Q: The target is a bacterial DUF4062 domain-containing protein.

Target sequence: MDKRYQVFVSSTFEDLQEERKEVMQALLELDCIPAGMELFPASNDDQWTLIKRVIDDCDYYLLIIGGRYGSINENGISYTQMEFEYALETGKPIISFLPKSPANIPSGKCDNDPAKQEELEEFKELAKKKLIKYWEGPENLGSVVSL

Starting minibinder: MSEERIKELEERAKRLVDRFLNSLPDIYKEPTPETAKHILEVFYLYFEIKQLLREASESKDEEEKEELLEEAEEAIEELEEYIEELQ

The predicted pose of the binder on its target:
């Protein structure tokens, strides 16, 4: 195989570390290059500008939604949603992985704030306008990505 | 048998990468331009090993197959040393 597709992996980080690892492993087995925040350390450059350049260079955008909406900017939009909306705007092929049984997500990995819970549900509805698959647990996520 | 050796080398390389991926949260806590470069180098070396093993699997020439397997084993040793350096 002479070329490798780059896949941007977008998710909240602290609550989905195991899930991100399983996705990266699955992508490597498909001869794809995982790209994400793990590969772009802090610098003097504007981080959002750097992230947009990485998404621009990727062939696919992959979203993982768990139990949290994530850190928000001054406009009340999470970093994950900013990345997703940029991928939409630029016409990237998008696939989103939504939790199959949200009630089974441990409460320590979920938002406690009703406003963030509502924003997460709205974000899920936005993601459903593109290709979605459901996941339950880190190993299942890796398997579904390989499909 | 050469097919069994191919499978053993594949599993060895996969275990090394799995170990590396389990360490990424620690690497991410202290990100530098060098860590990003090292992560990509691990990925590219893994892809090279997979390509060598795939070519060995498809080869009909036993001498060529043996050369590819020796090259793959050397690359796996390089990958292991590189991952240990990052630890």
């Amino acid at each position: 195989m002479d070329k490798r597709y780059q896949v941007f992996v977008s998710s909240t980080f602290e609550d989905l570390q195991e899930e991100r690892k399983e996705v990266m492993q699955a992508l490597l087995e498909l001869d794809c290059i995982p790209a994400g925040m793990e590969l772009f350390p802090a610098s003097n450059d504007d981080q959002w500008t750097l992230i947009k350049r990485v998404i621009d260079d990727c062939d696919y955008y992959l979203l993982i939604i768990g139990g949290r909406y994530g850190s928000i900017n001054e406009n009340g939009i999470s970093y994950t949603q900013m990345e997703f909306e940029y991928a939409l705007e630029t016409g990237k092929p998008i696939i989103s992985f939504l939790p199959k049984s949200p009630a089974n997500i441990p409460s320590g990995k979920c938002d406690n704030d009703p406003a963030k819970q509502e924003e997460l549900e709205e974000f899920k509805e936005l993601a459903k306008k593109k290709l979605i698959k459901y996941w339950e647990g880190p190993e299942n996520l890796g398997s579904v990505v390989s499909l | 048998m050469s097919e069994e050796r191919i499978k053993e080398l594949e599993e060895r390389a996969k275990r090394l990468v799995d170990r590396f991926l389990n360490s990424l949260p620690d690497i991410y806590k202290e990100p530098t331009p060098e860590t990003a470069k090292h992560i990509l180098e691990v990925f590219y070396l893994y892809f090279e090993i997979k390509q060598l093993l795939r070519e060995a699997s498809e080869s009909k020439d036993e001498e060529e197959k043996e050369e590819l397997l020796e090259e793959a084993e050397e690359a796996i040793e390089e990958l292991e040393e590189y991952i240990e350096e990052l630890q």

A: The structures and binding effects that follow, however plausible, are computed rather than measured.

Q: What do the binder replacements V17S, Y28K and P33L do to the interaction?

A: They are predicted to loosen it greatly, leaving no reliable placement on the target. In the parent, the best design so far, Y28 lies against target F13, M37 and E38, while V17 and P33 only graze the surface. Losing that aromatic ring is a plausible cause, though the three changes cannot be separated.

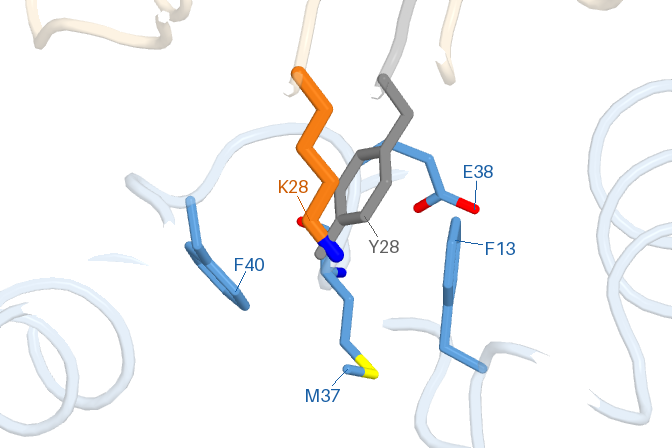
Y28K beside target F13, M37 and E38, with the old side chain gray, the new one orange and target residues blue. These views use one predicted model apiece and draw its polar contacts as dashes; the text follows the consensus of the predictions, so the two can differ.

Q: Does the F43Y, K50G, Q51K mutant hold on more tightly?

A: Seemingly not; its predicted grip is far weaker and its position uncertain. On the parent's second helix, F43 rests on target L28 and P34, and Q51 has no lasting contact. Binder K50 hydrogen-bonds to the backbone of target L28 and E29 and forms a salt bridge with D31. Glycine can do neither job and also tends to destabilize helices.

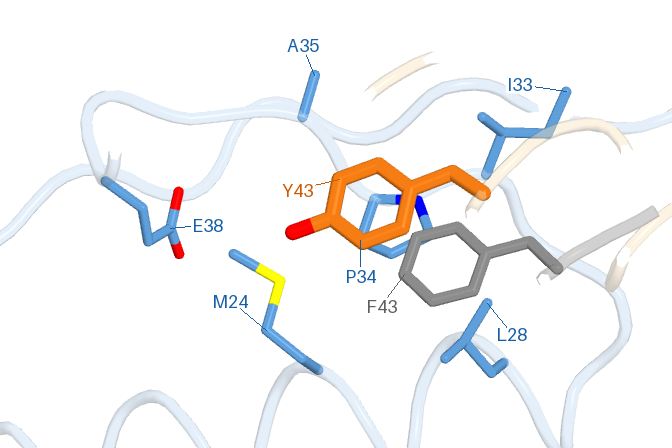
F43Y with target M24, L28, I33 and P34.

Q: Is K14Q, L24Q, F43L predicted to improve on the parent?

A: No, it is a large step backward, with no dependable binding arrangement. Binder K14 only brushes target Q25 and E29, but L24 meets target M24, and F43 covers target L28 and P34. Making one hydrophobic side chain polar and shrinking another probably weakens this nonpolar patch.

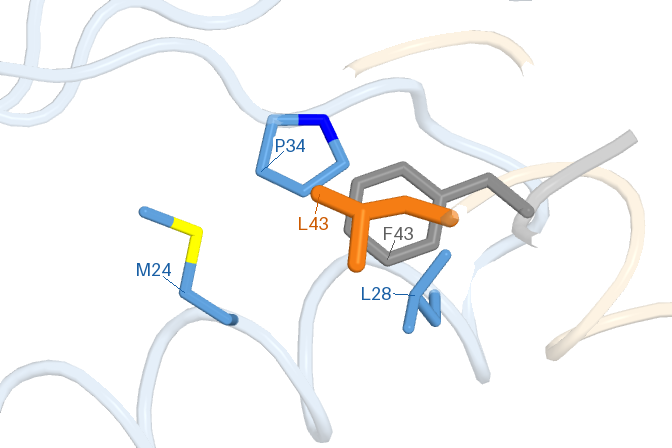
F43L with target M24, L28 and P34.

Q: What happens to the interaction with L21E, N22Q and Y28M?

A: It loosens sharply in the prediction, and the binder finds no settled position. On the parent's first helix, L21 sits against target M24, Q25 and L28, and N22 hydrogen-bonds to target K21. Glutamate would bring charge into a largely greasy spot, while methionine removes the binder's ring beside target F13.

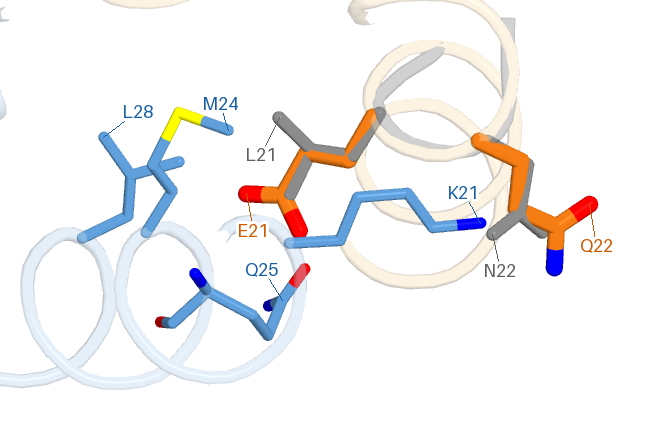
L21E and N22Q laid onto the parent's pose, near target K21, M24, Q25 and L28.

Q: Does T32I, F47Y, R54Y give a firmer hold?

A: Apparently not; the modelled hold is much weaker, with no trustworthy pose. Binder T32 hardly reaches target P41, whereas F47 nestles among target R4, L28, D31 and I33, and R54 pairs with D31. The tyrosines add a hydroxyl to that niche and remove a charge pair, but which matters is unclear.

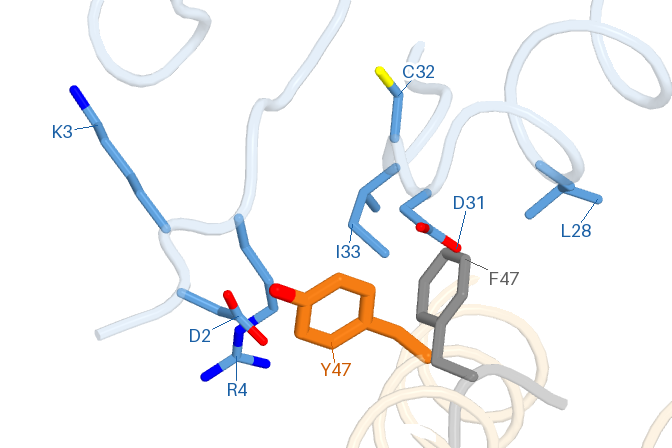
F47Y with target R4, L28, D31 and I33.

Q: Is L24K, F43Y, K50L expected to beat the parent?

A: No, it falls far behind and cannot be placed with confidence. Binder position 24 brings a charge to target M24, and leucine at 50 cannot reproduce the lysine's bonds to the target backbone and D31. Either could be costly, so this says little about the tyrosine at 43.

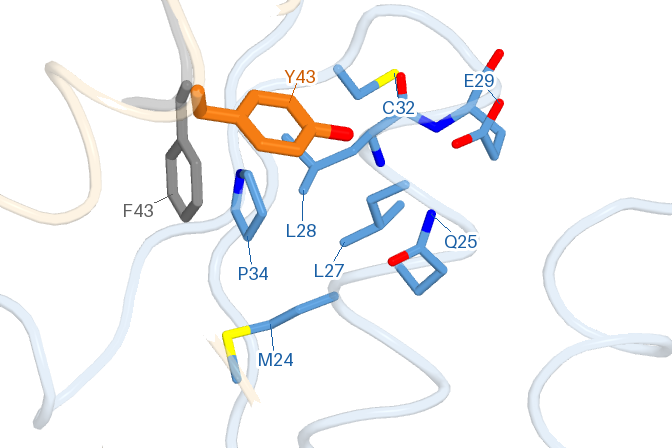
F43Y laid onto the parent's pose, near target M24, L28 and P34.

Q: How do Y28T, A36V and Q51F affect the interaction?

A: The computed interaction becomes far looser, and its geometry is unresolved. Threonine is probably too short to cover target F13, M37 and E38 as the binder's tyrosine does. Valine adds branching where binder A36 meets target L39, and position 51 has no steady contact to lose.

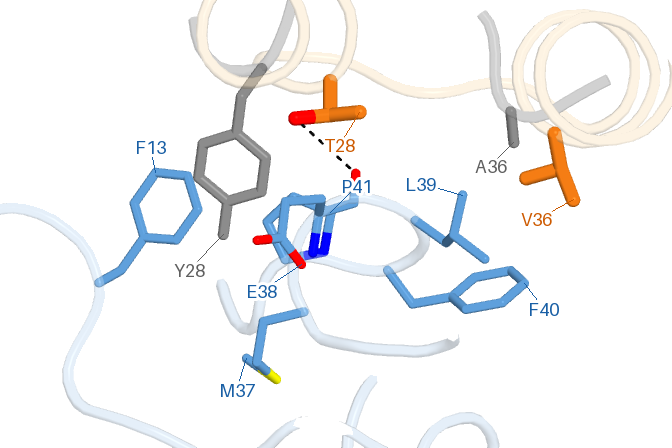
Y28T and A36V with target F13, M37, E38 and L39.

Q: Does the L21Y, P25S, I39F mutant grip more tightly?

A: Seemingly not; the predicted grip drops steeply, and no clear pose emerges. The parent's L21 meets target M24, Q25 and L28, its P25 meets target Q17, and its I39 meets target L39. Two aliphatic side chains become bulky rings, which may crowd surfaces that already fit.

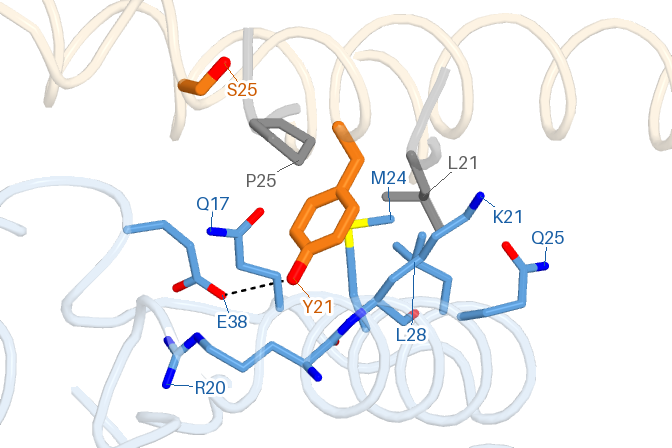
L21Y and P25S with target Q17, M24, Q25 and L28.

Q: Do the predictions put D18Y, L21E, F47L ahead of the parent?

A: No, far behind, without a credible docking position. Binder D18 only skims target Q25, and leucine at 47 offers less surface to the niche by target R4 and I33. L21E again puts charge beside target M24 and L28, and its recurrence makes it a suspect.

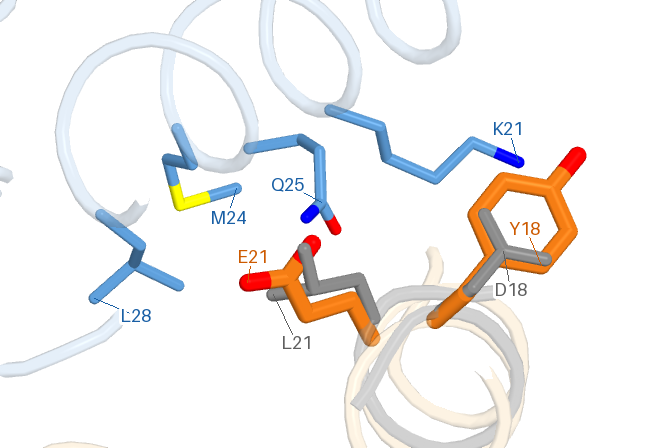
L21E and D18Y laid onto the parent's pose, near target M24, Q25 and L28.

Q: What is the effect of Y44K, F47L and Q51N?

A: Nothing notable; the predicted interaction holds, and the parent stays. Binder K44 touches target I33 as the tyrosine did, and N51 just reaches target D2. Binder L47 keeps target R4, L28 and D31 but loses I33, which binder F43 picks up. The binder's R54 bridge to target D31 disappears, while its K50 gains one to target E29. F47L is therefore tolerable here, which points toward L21E or D18Y in the previous mutant.

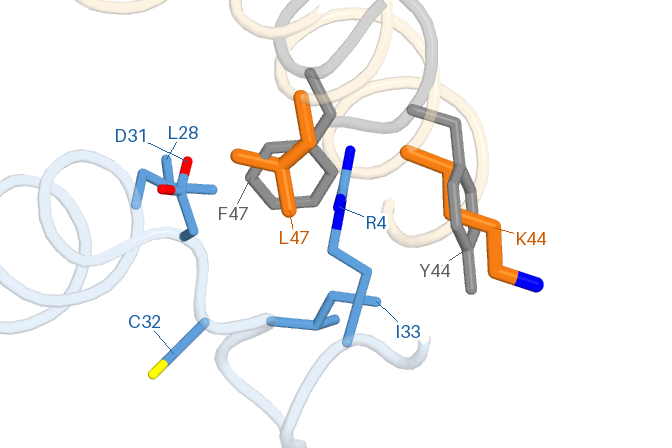
F47L and Y44K with target R4, L28, D31 and I33.

Q: Does L24A, T32V, R54L hold the target more firmly?

A: It seems not; the modelled hold is far poorer, with no well-defined pose. Alanine gives up most of the binder side chain that meets target M24, leucine cannot pair with target D31, and position 32 is marginal. Since the previous mutant manages without the R54 bridge, L24A is the likelier culprit.

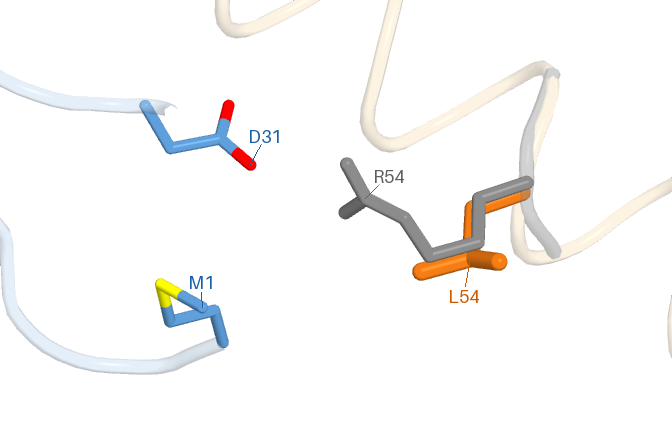
R54L laid onto the parent's pose, near target M1 and D31.

Q: Is D18T, T35K, F47W predicted to be an improvement?

A: Yes, and it becomes the parent. Binder T18 hydrogen-bonds to target Q25, which the aspartate only skimmed, while position 35 remains without steady contact. W47 gives up target L28 but keeps R4, D31 and I33, and adds a hydrogen bond to the D31 backbone. Tryptophan suits such a site because, unlike phenylalanine, its ring carries a donor.

Elsewhere, binder F43 reaches target I33, Y44 bonds to target Q6, and K50 bridges to target E29. The new bonds plausibly help, but no single replacement can claim the gain.

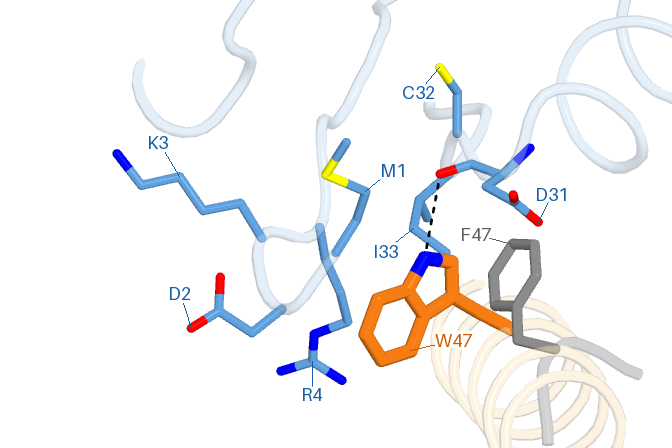
F47W with target R4, D31 and I33.

Q: What do P31M, A36G and F43Y do to the interaction?

A: They tighten it in the prediction, and all three are carried forward. Binder P31 and A36 have no steady contact in the parent. Now M31 reaches from the loop to target L39, a good match for its flexible nonpolar chain, and G36 grazes the same residue. Y43 keeps the phenylalanine's contacts with target L28, I33 and P34.

Binder P33 and L40 also settle against target P41 and F40, respectively, although binder P25 loses target Q17 and Y44 loses its bond to target Q6. Better coverage of target L39 to P41 may explain the gain. Tyrosine at 43 is evidently acceptable, casting suspicion on the K50 replacements that accompanied it earlier.

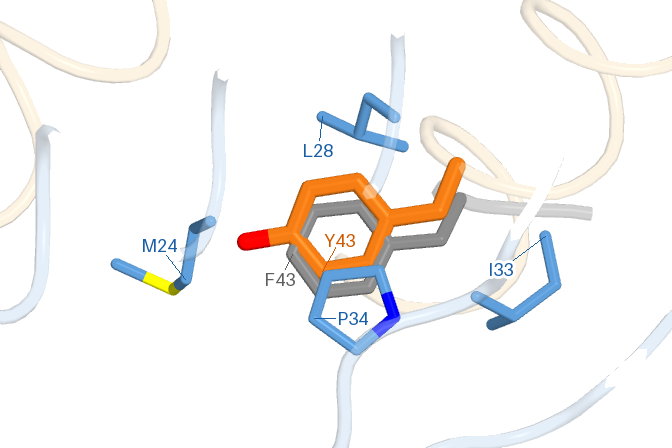
F43Y with target M24, L28, I33 and P34.

Q: Does the Y46L, K50E, E55L mutant hold on more tightly?

A: Seemingly not; its predicted grip is far looser, with no convincing placement. The parent's Y46 lies on target L28 and E29 and hydrogen-bonds to E29, which leucine cannot do. K50E puts a negative charge next to target E29 and D31, probably turning attraction into repulsion. Binder position 55 has no regular partner.

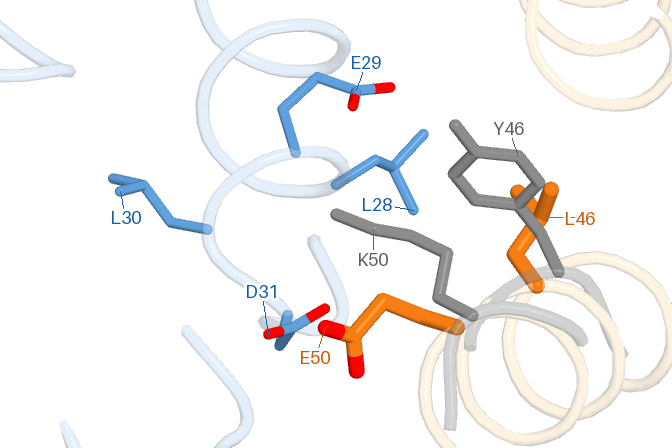
K50E and Y46L laid onto the parent's pose, near target L28, E29 and D31.

Q: Is E30S, P33R, E62P expected to outdo the parent?

A: No, it is roughly equal and is not kept. Binder positions 30 and 62 make no lasting contact before or after. R33 trades the proline's contact with target P41 for one with target L50, and binder L40 loses target F40. This edge of the interface appears adaptable.

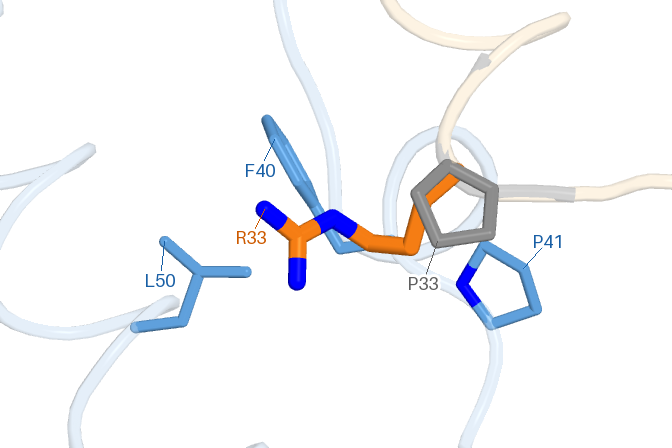
P33R with target F40, P41 and L50.

Q: How does the interaction respond to V17I, L21F and K50M?

A: It is predicted to weaken greatly, leaving the pose in doubt. Binder V17 only brushes target L28. Phenylalanine may be too bulky where L21 fits against target M24, Q25 and L28. Methionine at 50 resembles lysine in length but lacks the charged tip that binds the target's backbone and acidic side chains.

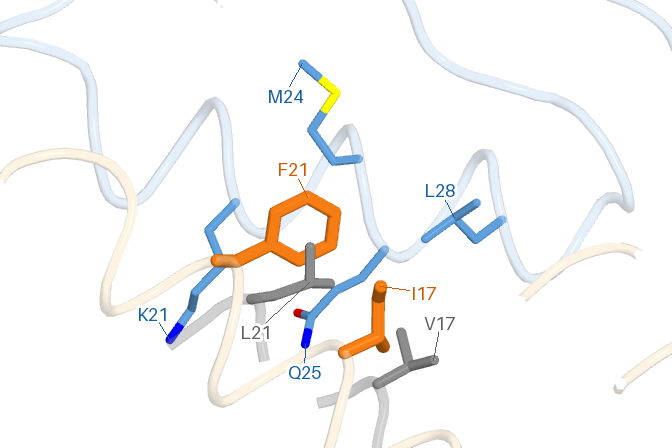
L21F and V17I with target M24, Q25 and L28.

Q: Does V17M, L40I, K50L strengthen the grip?

A: Apparently not; the computed grip is much weaker, and no firm arrangement appears. Binder position 17 is peripheral, and isoleucine alters the shape presented at 40 to target L39 and F40. Once more, losing binder K50 removes the bonds around target E29 and D31, the most consistent explanation.

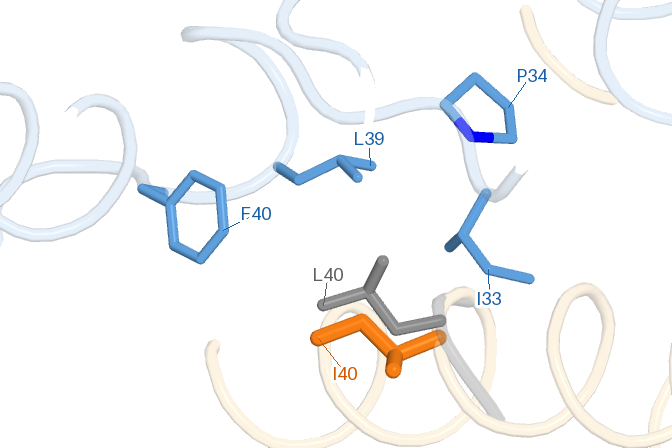
L40I laid onto the parent's pose, near target L39 and F40.

Q: Is L21M, L40I, Y46A predicted to improve on the parent?

A: No, it is a large step backward. Binder M21 keeps the leucine's contacts and adds target K21, but I40 retains target F40 without L39. A46 scarcely reaches target L28 and loses E29 altogether. The binder's K14 contact with target E29, T18 bond to target Q25 and Y43 contact with target I33 also vanish. Removing the tyrosine at 46 looks most damaging, though it is not tested alone.

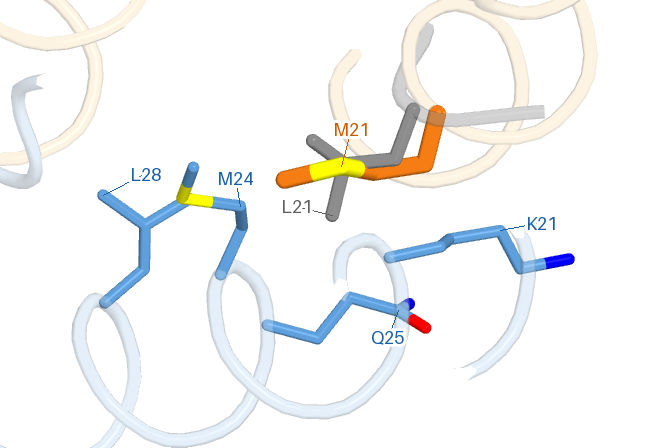
L21M with target K21, M24, Q25 and L28.

Q: Which design comes out best overall?

A: The one carrying D18T, P31M, T35K, A36G, F43Y and F47W. It is predicted to bind far better than the start, with a confidently modelled interface.

Final sequence: MSEERIKELEERAKRLVTRFLNSLPDIYKEMTPEKGKHILEVYYLYWEIKQLLREASESKDEEEKEELLEEAEEAIEELEEYIEELQ

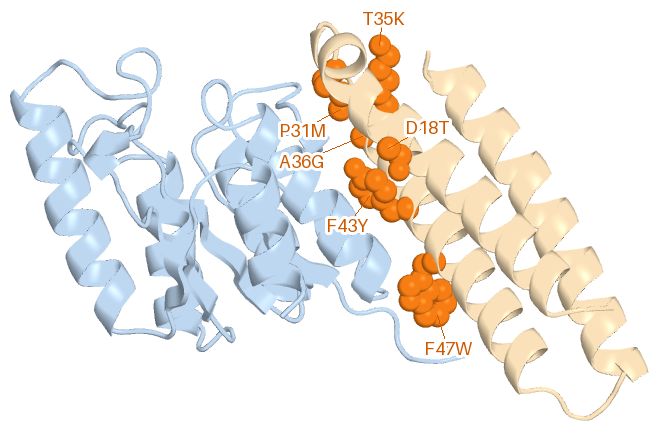
The final complex, with the target pale blue, the binder pale orange and side chains that differ from the start as orange spheres.

Q: What does this target want from a binder?

A: The predictions favor hydrophobic coverage bordered by specific polar bonds. On the binder's first helix, that means leucines at 21 and 24 against target M24, a small hydrogen-bonding threonine at 18 for target Q25, and tyrosine at 28 by target F13 and E38. Nonpolar M31, I39 and L40 cover target L39 and F40.

On the binder's second helix, they favor an aromatic ring at 43 over target L28, I33 and P34, tyrosine at 46 for target E29, and tryptophan at 47 for target R4, I33 and the D31 backbone. Binder K50 supplies positive charge by target E29 and D31, supported by R54 near target D2 and D31.

Binder positions 33 and 44 appear more forgiving. The predictions disfavor charge or large rings at 21, polar or tiny side chains at 24, removing the tyrosine at 28 or 46, and every tested replacement of K50. Because each mutant combines replacements, these preferences remain inferences.